The target was a DUF4262 domain-containing protein from Vibrio.

Target sequence: MMTPLDKLKRNVEAMNFHRHNIQTIGISIISVGELGFSYTLGASQSGLPDLIATNVSQAAALHIFNTIFQSWLKEGYRDGRITDLFESPESGRDVAIYIKPIEYNDHLIDNYVTQAYNFYRMLPEFVSPKHGIRYVQVFAPDNQGKTQFEAGFNMQYHQMLVEEPIGNLQ

Starting minibinder sequence: GYVTVLIQASPNEPGPNGEALIIVSKPYRDLLTPEVKAELREIAKEAARRGKSVLVIIDEDNRIVDIIS

All structures and binding effects described here came from computation rather than measurement.

With V24->K in the binder, predicted binding weakened relative to the starting design, the first parent sequence. V24 sat in a loop, pairing its backbone with that of target E87 and resting against target P89. The lysine design could not be placed reliably, but a long, charged side chain may have been a poor match for the nonpolar proline ring.

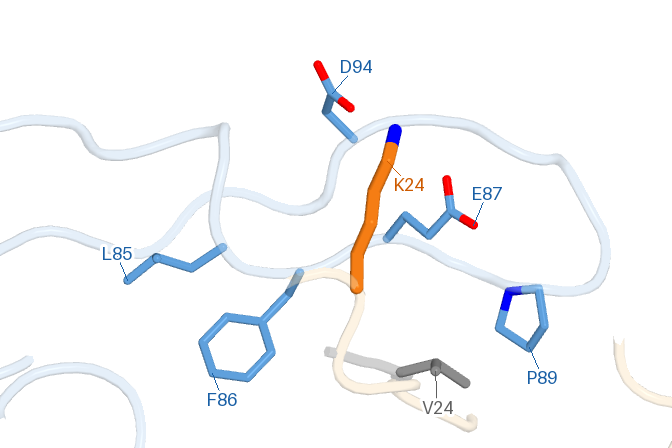
V24->K overlaid on the parent pose near target L85, F86, E87, P89 and D94, with the old side chain gray, the new one orange and target residues blue. Throughout, dashed lines are the polar contacts of just the one model drawn; the discussion ignores those that don't recur across predictions.

For the I68->V variant, modelled binding persisted essentially unchanged. Both side chains, on the binder's fourth strand, only grazed target A59, so there was apparently little to lose by removing a methyl group. The parent sequence kept I68.

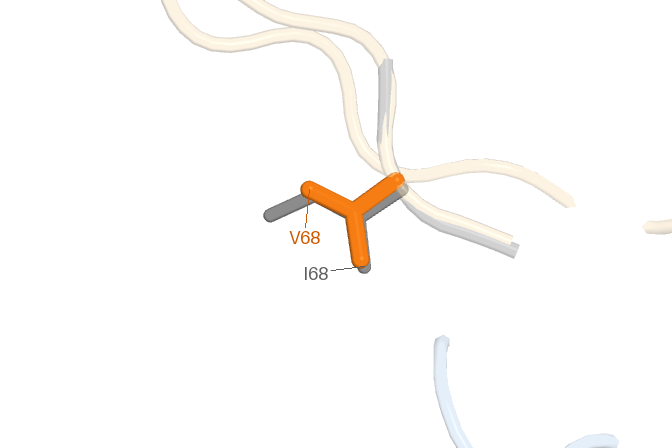
I68->V, with no target residue near enough to be drawn.

The S53->L variant showed reduced predicted binding. The binder's loop serine had lain at the fringe of target S57, A59 and A60, and the leucine design yielded no trustworthy pose. There may have been too little room for the larger side chain.

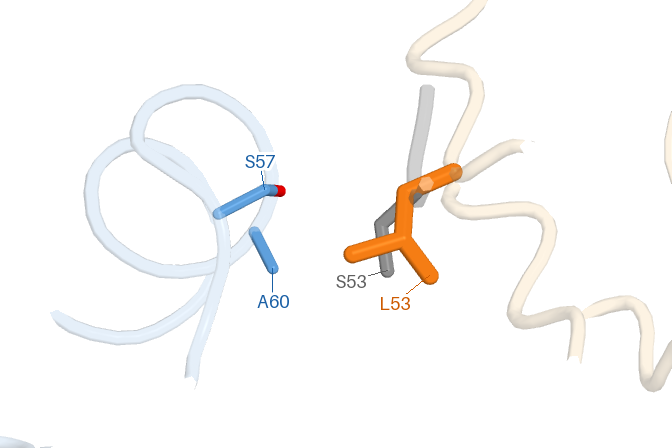
S53->L beside target S57 and A60.

Following V24->Q, computed affinity decreased relative to the parent sequence. No dependable pose emerged to show what became of valine's contacts with target E87 and P89. Glutamine is neutral, so lysine's charge alone could not explain both results; length or polarity seemed a likelier common cause.

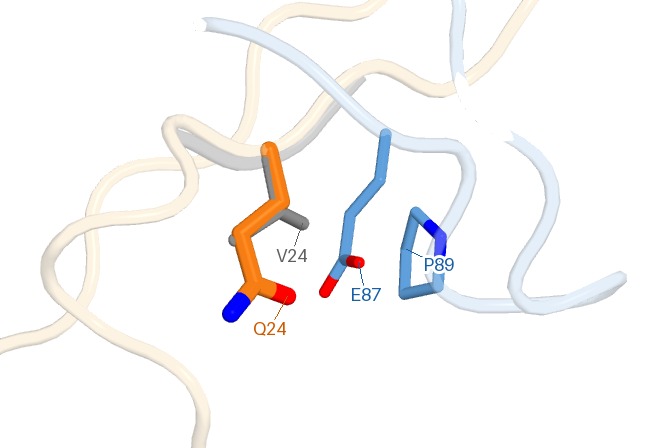
V24->Q beside target E87 and P89.

With P11->D, predicted binding held steady. The binder's loop proline had leaned on target N55, whereas aspartate hydrogen-bonded to target Q156. Among other shifts, binder S10 lost its bond to the backbone of that glutamine, while binder T4 and A9 gained bonds to target H63 and Y157, respectively. Gains and losses may have cancelled, and the replacement was not kept.

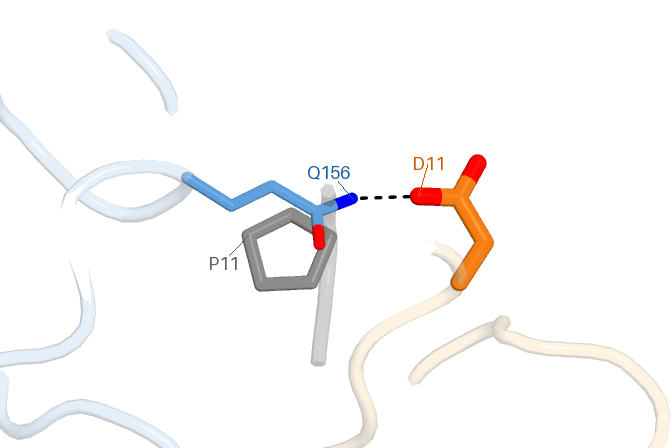
P11->D near target Q156, with the parent binder overlaid on the new pose.

For the S25->I variant, binding was predicted to improve. The small, polar serine in this binder loop had scarcely reached target H63, L85 and F86. Isoleucine packed against H63 and T67 on a target helix and F86 on a target loop, and neighbouring binder residues I22, V24 and K26 added contacts too. The branched hydrocarbon probably filled an underused space and buried more nonpolar surface. This design became the parent sequence.

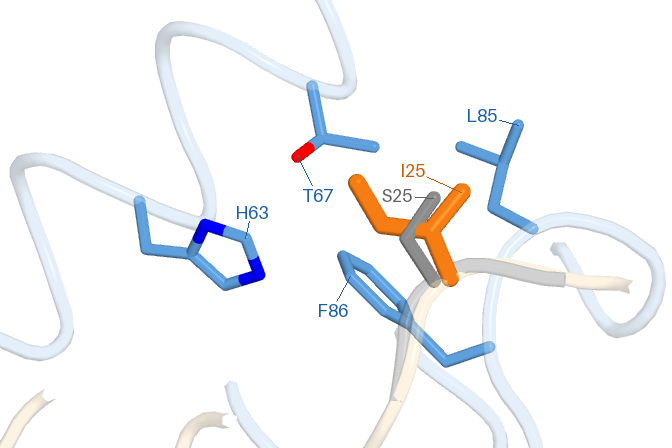
S25->I among target H63, T67, L85 and F86.

The S10->N variant showed weaker modelled binding. Binder S10 had hydrogen-bonded to the backbone of target Q156 and, through its own backbone, to target Y157. Asparagine still lay against the tyrosine but made neither bond, suggesting that the short serine suited the spacing between these loops.

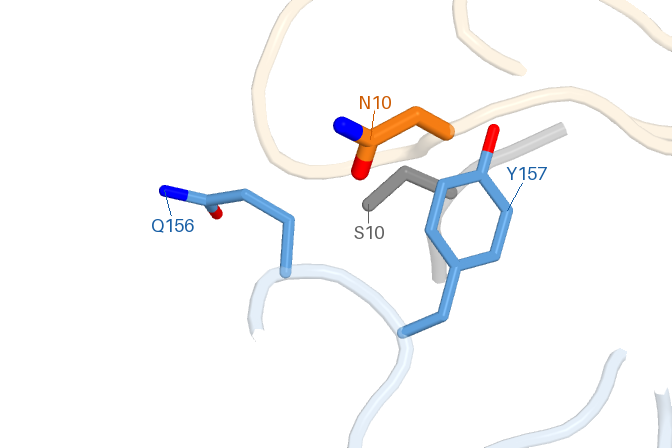
S10->N beside target Q156 and Y157.

Predicted affinity fell below that of the parent sequence following E19->A. The binder's loop glutamate had only brushed target N143 and Y157; alanine packed against the former and made a backbone hydrogen bond to the latter. Farther away, binder V24, K26 and R29 lost contacts with target E87 or D94, which may have outweighed the local gains.

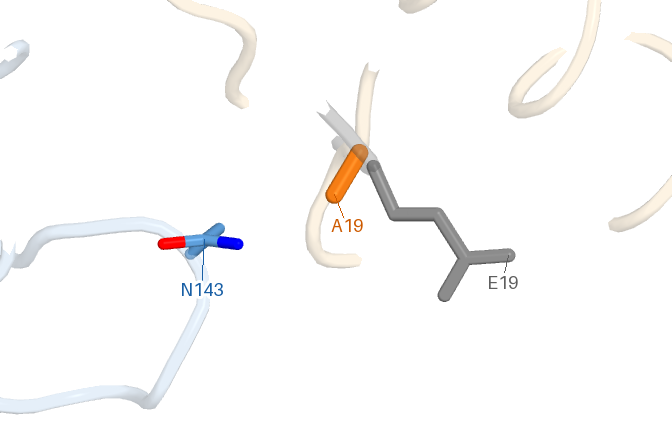
E19->A beside target N143.

With Q8->L/V24->L/I25->A, computed binding weakened. Binder L8 packed against target P141 in place of glutamine's hydrogen bond, and binder L24 preserved the backbone pairing with target E87. Binder A25 still touched target F86 but no longer reached H63 or T67. Losing that bridge to the helix was a plausible cost, although this design could not separate the three replacements.

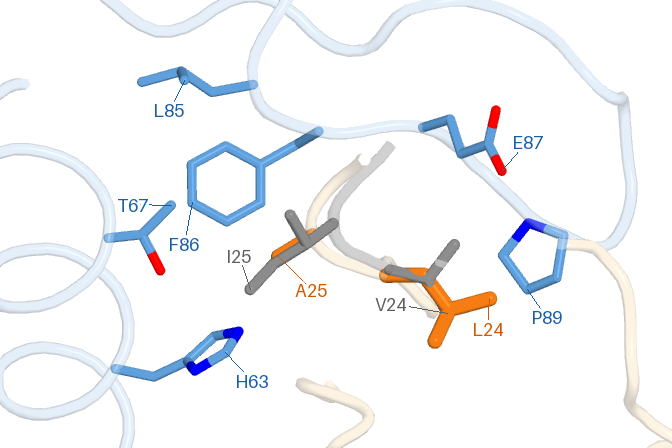
V24->L/I25->A among target H63, T67, L85, F86, E87 and P89.

For the A9->P/P11->A/R29->S variant, predicted binding deteriorated. Binder position 9 remained marginal to the interface, while A11 gave up proline's packing against target N55 and Y157. Binder S29 hydrogen-bonded to target E87 but lacked arginine's salt bridge to it and its reach to target G92. Binder Q8 and S10 also lost bonds to the target backbone, so either altered loop could have been responsible.

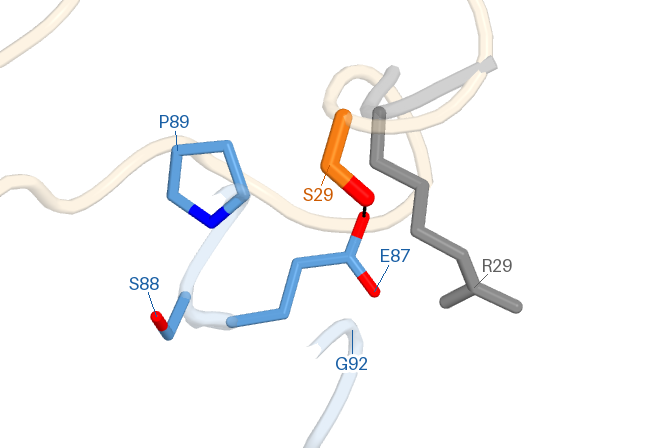
R29->S near target E87, S88, P89 and G92.

The R41->H variant showed reduced binding in the prediction. From the binder's first helix, R41 had formed a salt bridge with target E90, which histidine hardly touched. Being shorter and mostly uncharged at neutral pH, histidine was presumably a poorer partner for that carboxylate.

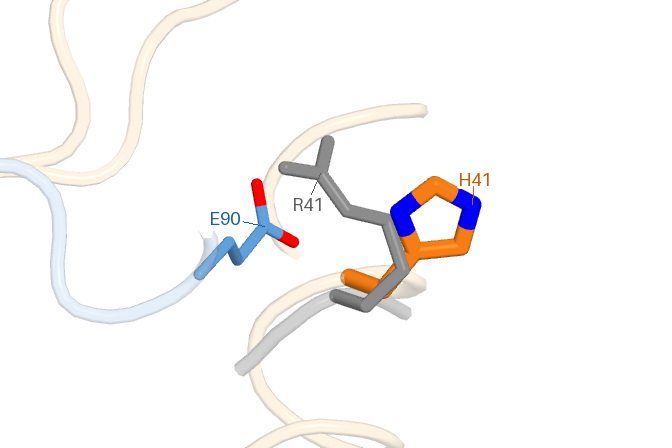
R41->H beside target E90.

Following Q8->L alone, expected affinity increased over the parent sequence. On the binder's first strand, glutamine had hydrogen-bonded to the backbone of target P141 and rested against target Y157. Leucine traded these contacts for packing against the proline. Burying a polar amide costs its bonds to water, so a nonpolar contact may have been the better bargain. L8 joined I25 in the parent sequence, and the earlier loss with Q8->L/V24->L/I25->A now pointed toward the other two replacements.

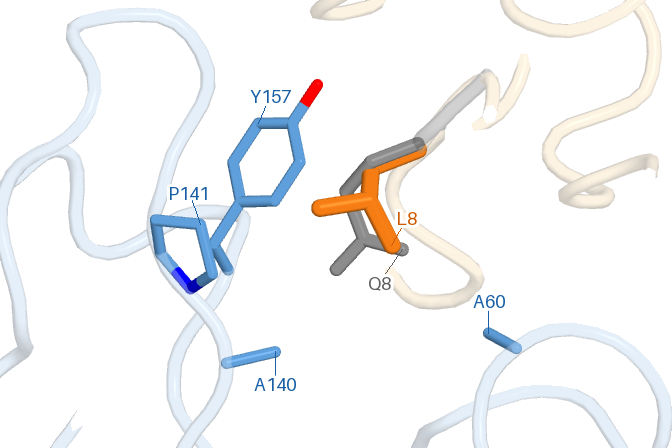
Q8->L among target A60, A140, P141 and Y157.

With A9->R/L32->F/K37->R, predicted binding weakened sharply. Binder L32 and K37 had both lain against target P89, the lysine also bonding to its backbone, while binder A9 had just skimmed target Y157. Every replacement added bulk, so crowding was possible, but without a credible pose the cause remained open.

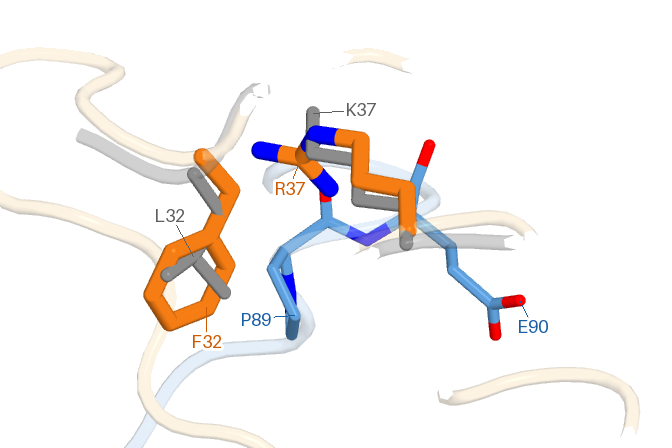
L32->F/K37->R overlaid on the parent pose near target P89 and E90.

For the E19->K/Y28->D/E60->S variant, modelled binding improved greatly. Binder K19 kept the backbone hydrogen bond to target Y157 seen in the parent sequence and added one to target N143. Binder D28, like the tyrosine before it, only grazed target E87, and binder position 60 made no lasting contact in either form. Elsewhere, binder R41 gained packing against target E90, while binder K37 lost its hold on target P89. These modest changes did not explain so large a gain, and no single replacement could be credited. All three were carried into the parent sequence.

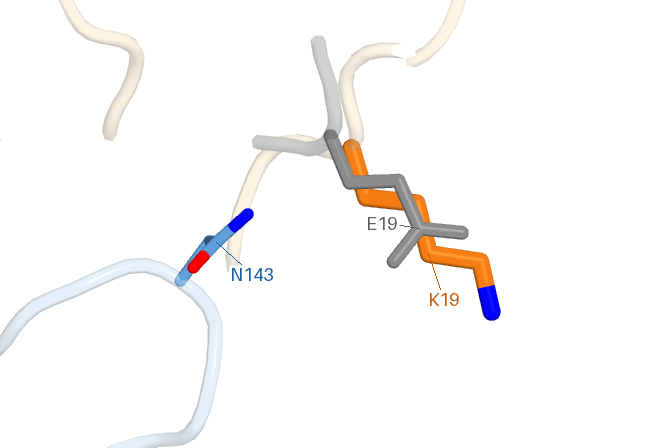
E19->K beside target N143.

The S10->M variant showed greatly reduced predicted binding. Methionine lay against target Q156 and Y157 but lost serine's hydrogen bond to the Q156 backbone, and binder K19 lost its bond to target N143. As with asparagine, a larger side chain seemed unable to stand in for a small, well-placed hydroxyl.

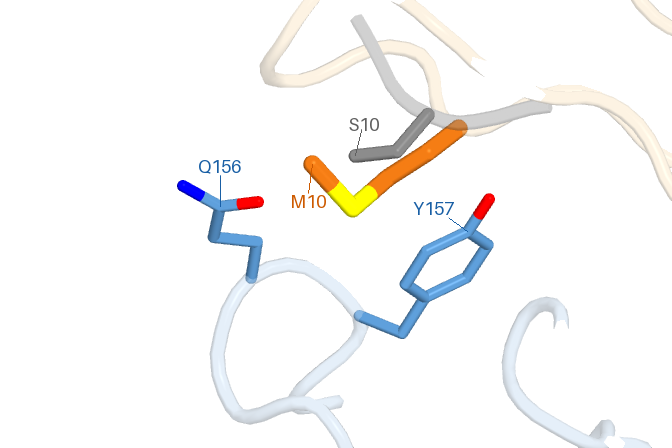
S10->M beside target Q156 and Y157.

Computed affinity decreased from that of the parent sequence following P11->T. Binder P11 had no persistent target contact at this stage, whereas threonine packed against target L35. The added contact did not account for the decline, and since aspartate had been tolerated earlier, a strict need for proline seemed unlikely.

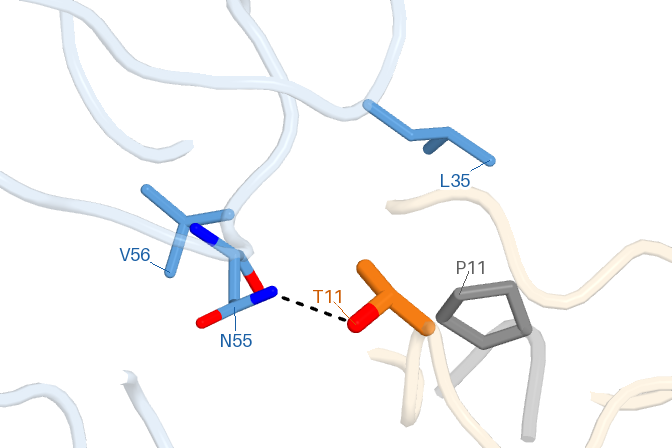
P11->T near target L35, N55 and V56.

With I25->L/K37->V/R41->T, predicted binding weakened markedly. Binder L25 retained target T67 and F86 but lost H63, and binder V37, like the lysine, hardly met the target. Binder T41 offered target E90 a hydrogen bond in place of a salt bridge. The losses at positions 25 and 41 echoed earlier designs, though their shares could not be separated.

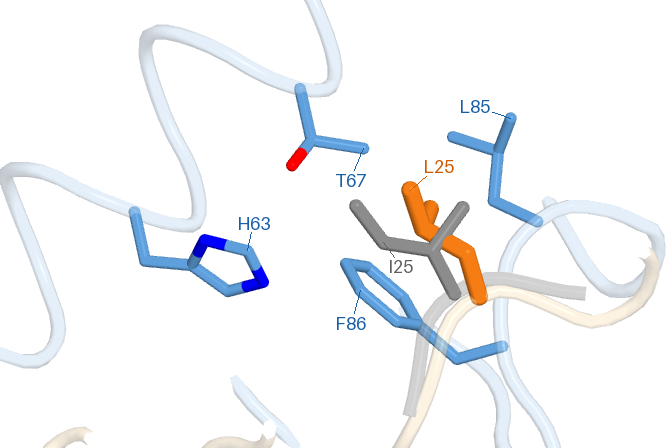
I25->L among target H63, T67, L85 and F86.

For the V24->T variant, binding was predicted to deteriorate severely. Threonine kept both the backbone pairing with target E87 and the packing against E87 and P89, so the contacts offered no explanation. It resembles valine in shape but swaps a methyl for a hydroxyl, which may have been costly to bury. That reading also fitted the polar lysine and glutamine tried here.

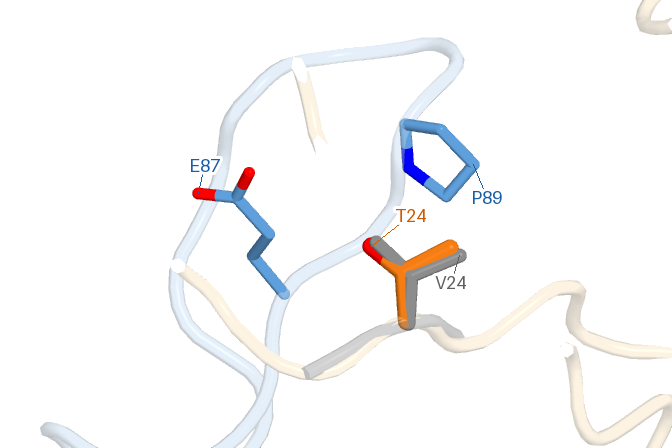
V24->T beside target E87 and P89.

The best design overall carried Q8->L/E19->K/S25->I/Y28->D/E60->S. Its interface was modelled with confidence, and it was predicted to bind far better than the starting design.

Final sequence: GYVTVLILASPNEPGPNGKALIIVIKPDRDLLTPEVKAELREIAKEAARRGKSVLVIIDSDNRIVDIIS

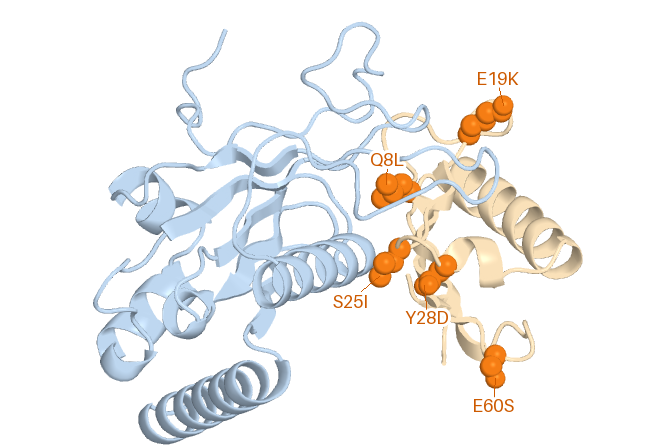
The whole final complex, with the target pale blue, the binder pale orange and the side chains that differ from the start as orange spheres.

Taken together, the predictions favored a binder with a nonpolar centre: leucine at position 8 against target P141, valine at 24 against target P89, and isoleucine at 25 spanning target H63, T67 and F86. Binder L6, L21, I22, I23 and L55 extended this surface, although they were never varied. Around it, the favored polar contacts were a small serine at binder position 10 for the backbone of target Q156, and long, positive side chains facing the target's acidic loop, with binder R41 meeting target E90 and, less certainly, binder R29 meeting target E87. Binder V24 and K26 paired with that loop's backbone, and K26 also formed a salt bridge with target D94. Binder K19, D28 and S60 were supported only as a set.

The predictions disfavored polar side chains at binder position 24, larger ones at 10 and 53, and loss of the salt bridge from 41. They also went against threonine at 11 and alanine at 19, even though each made new local contacts.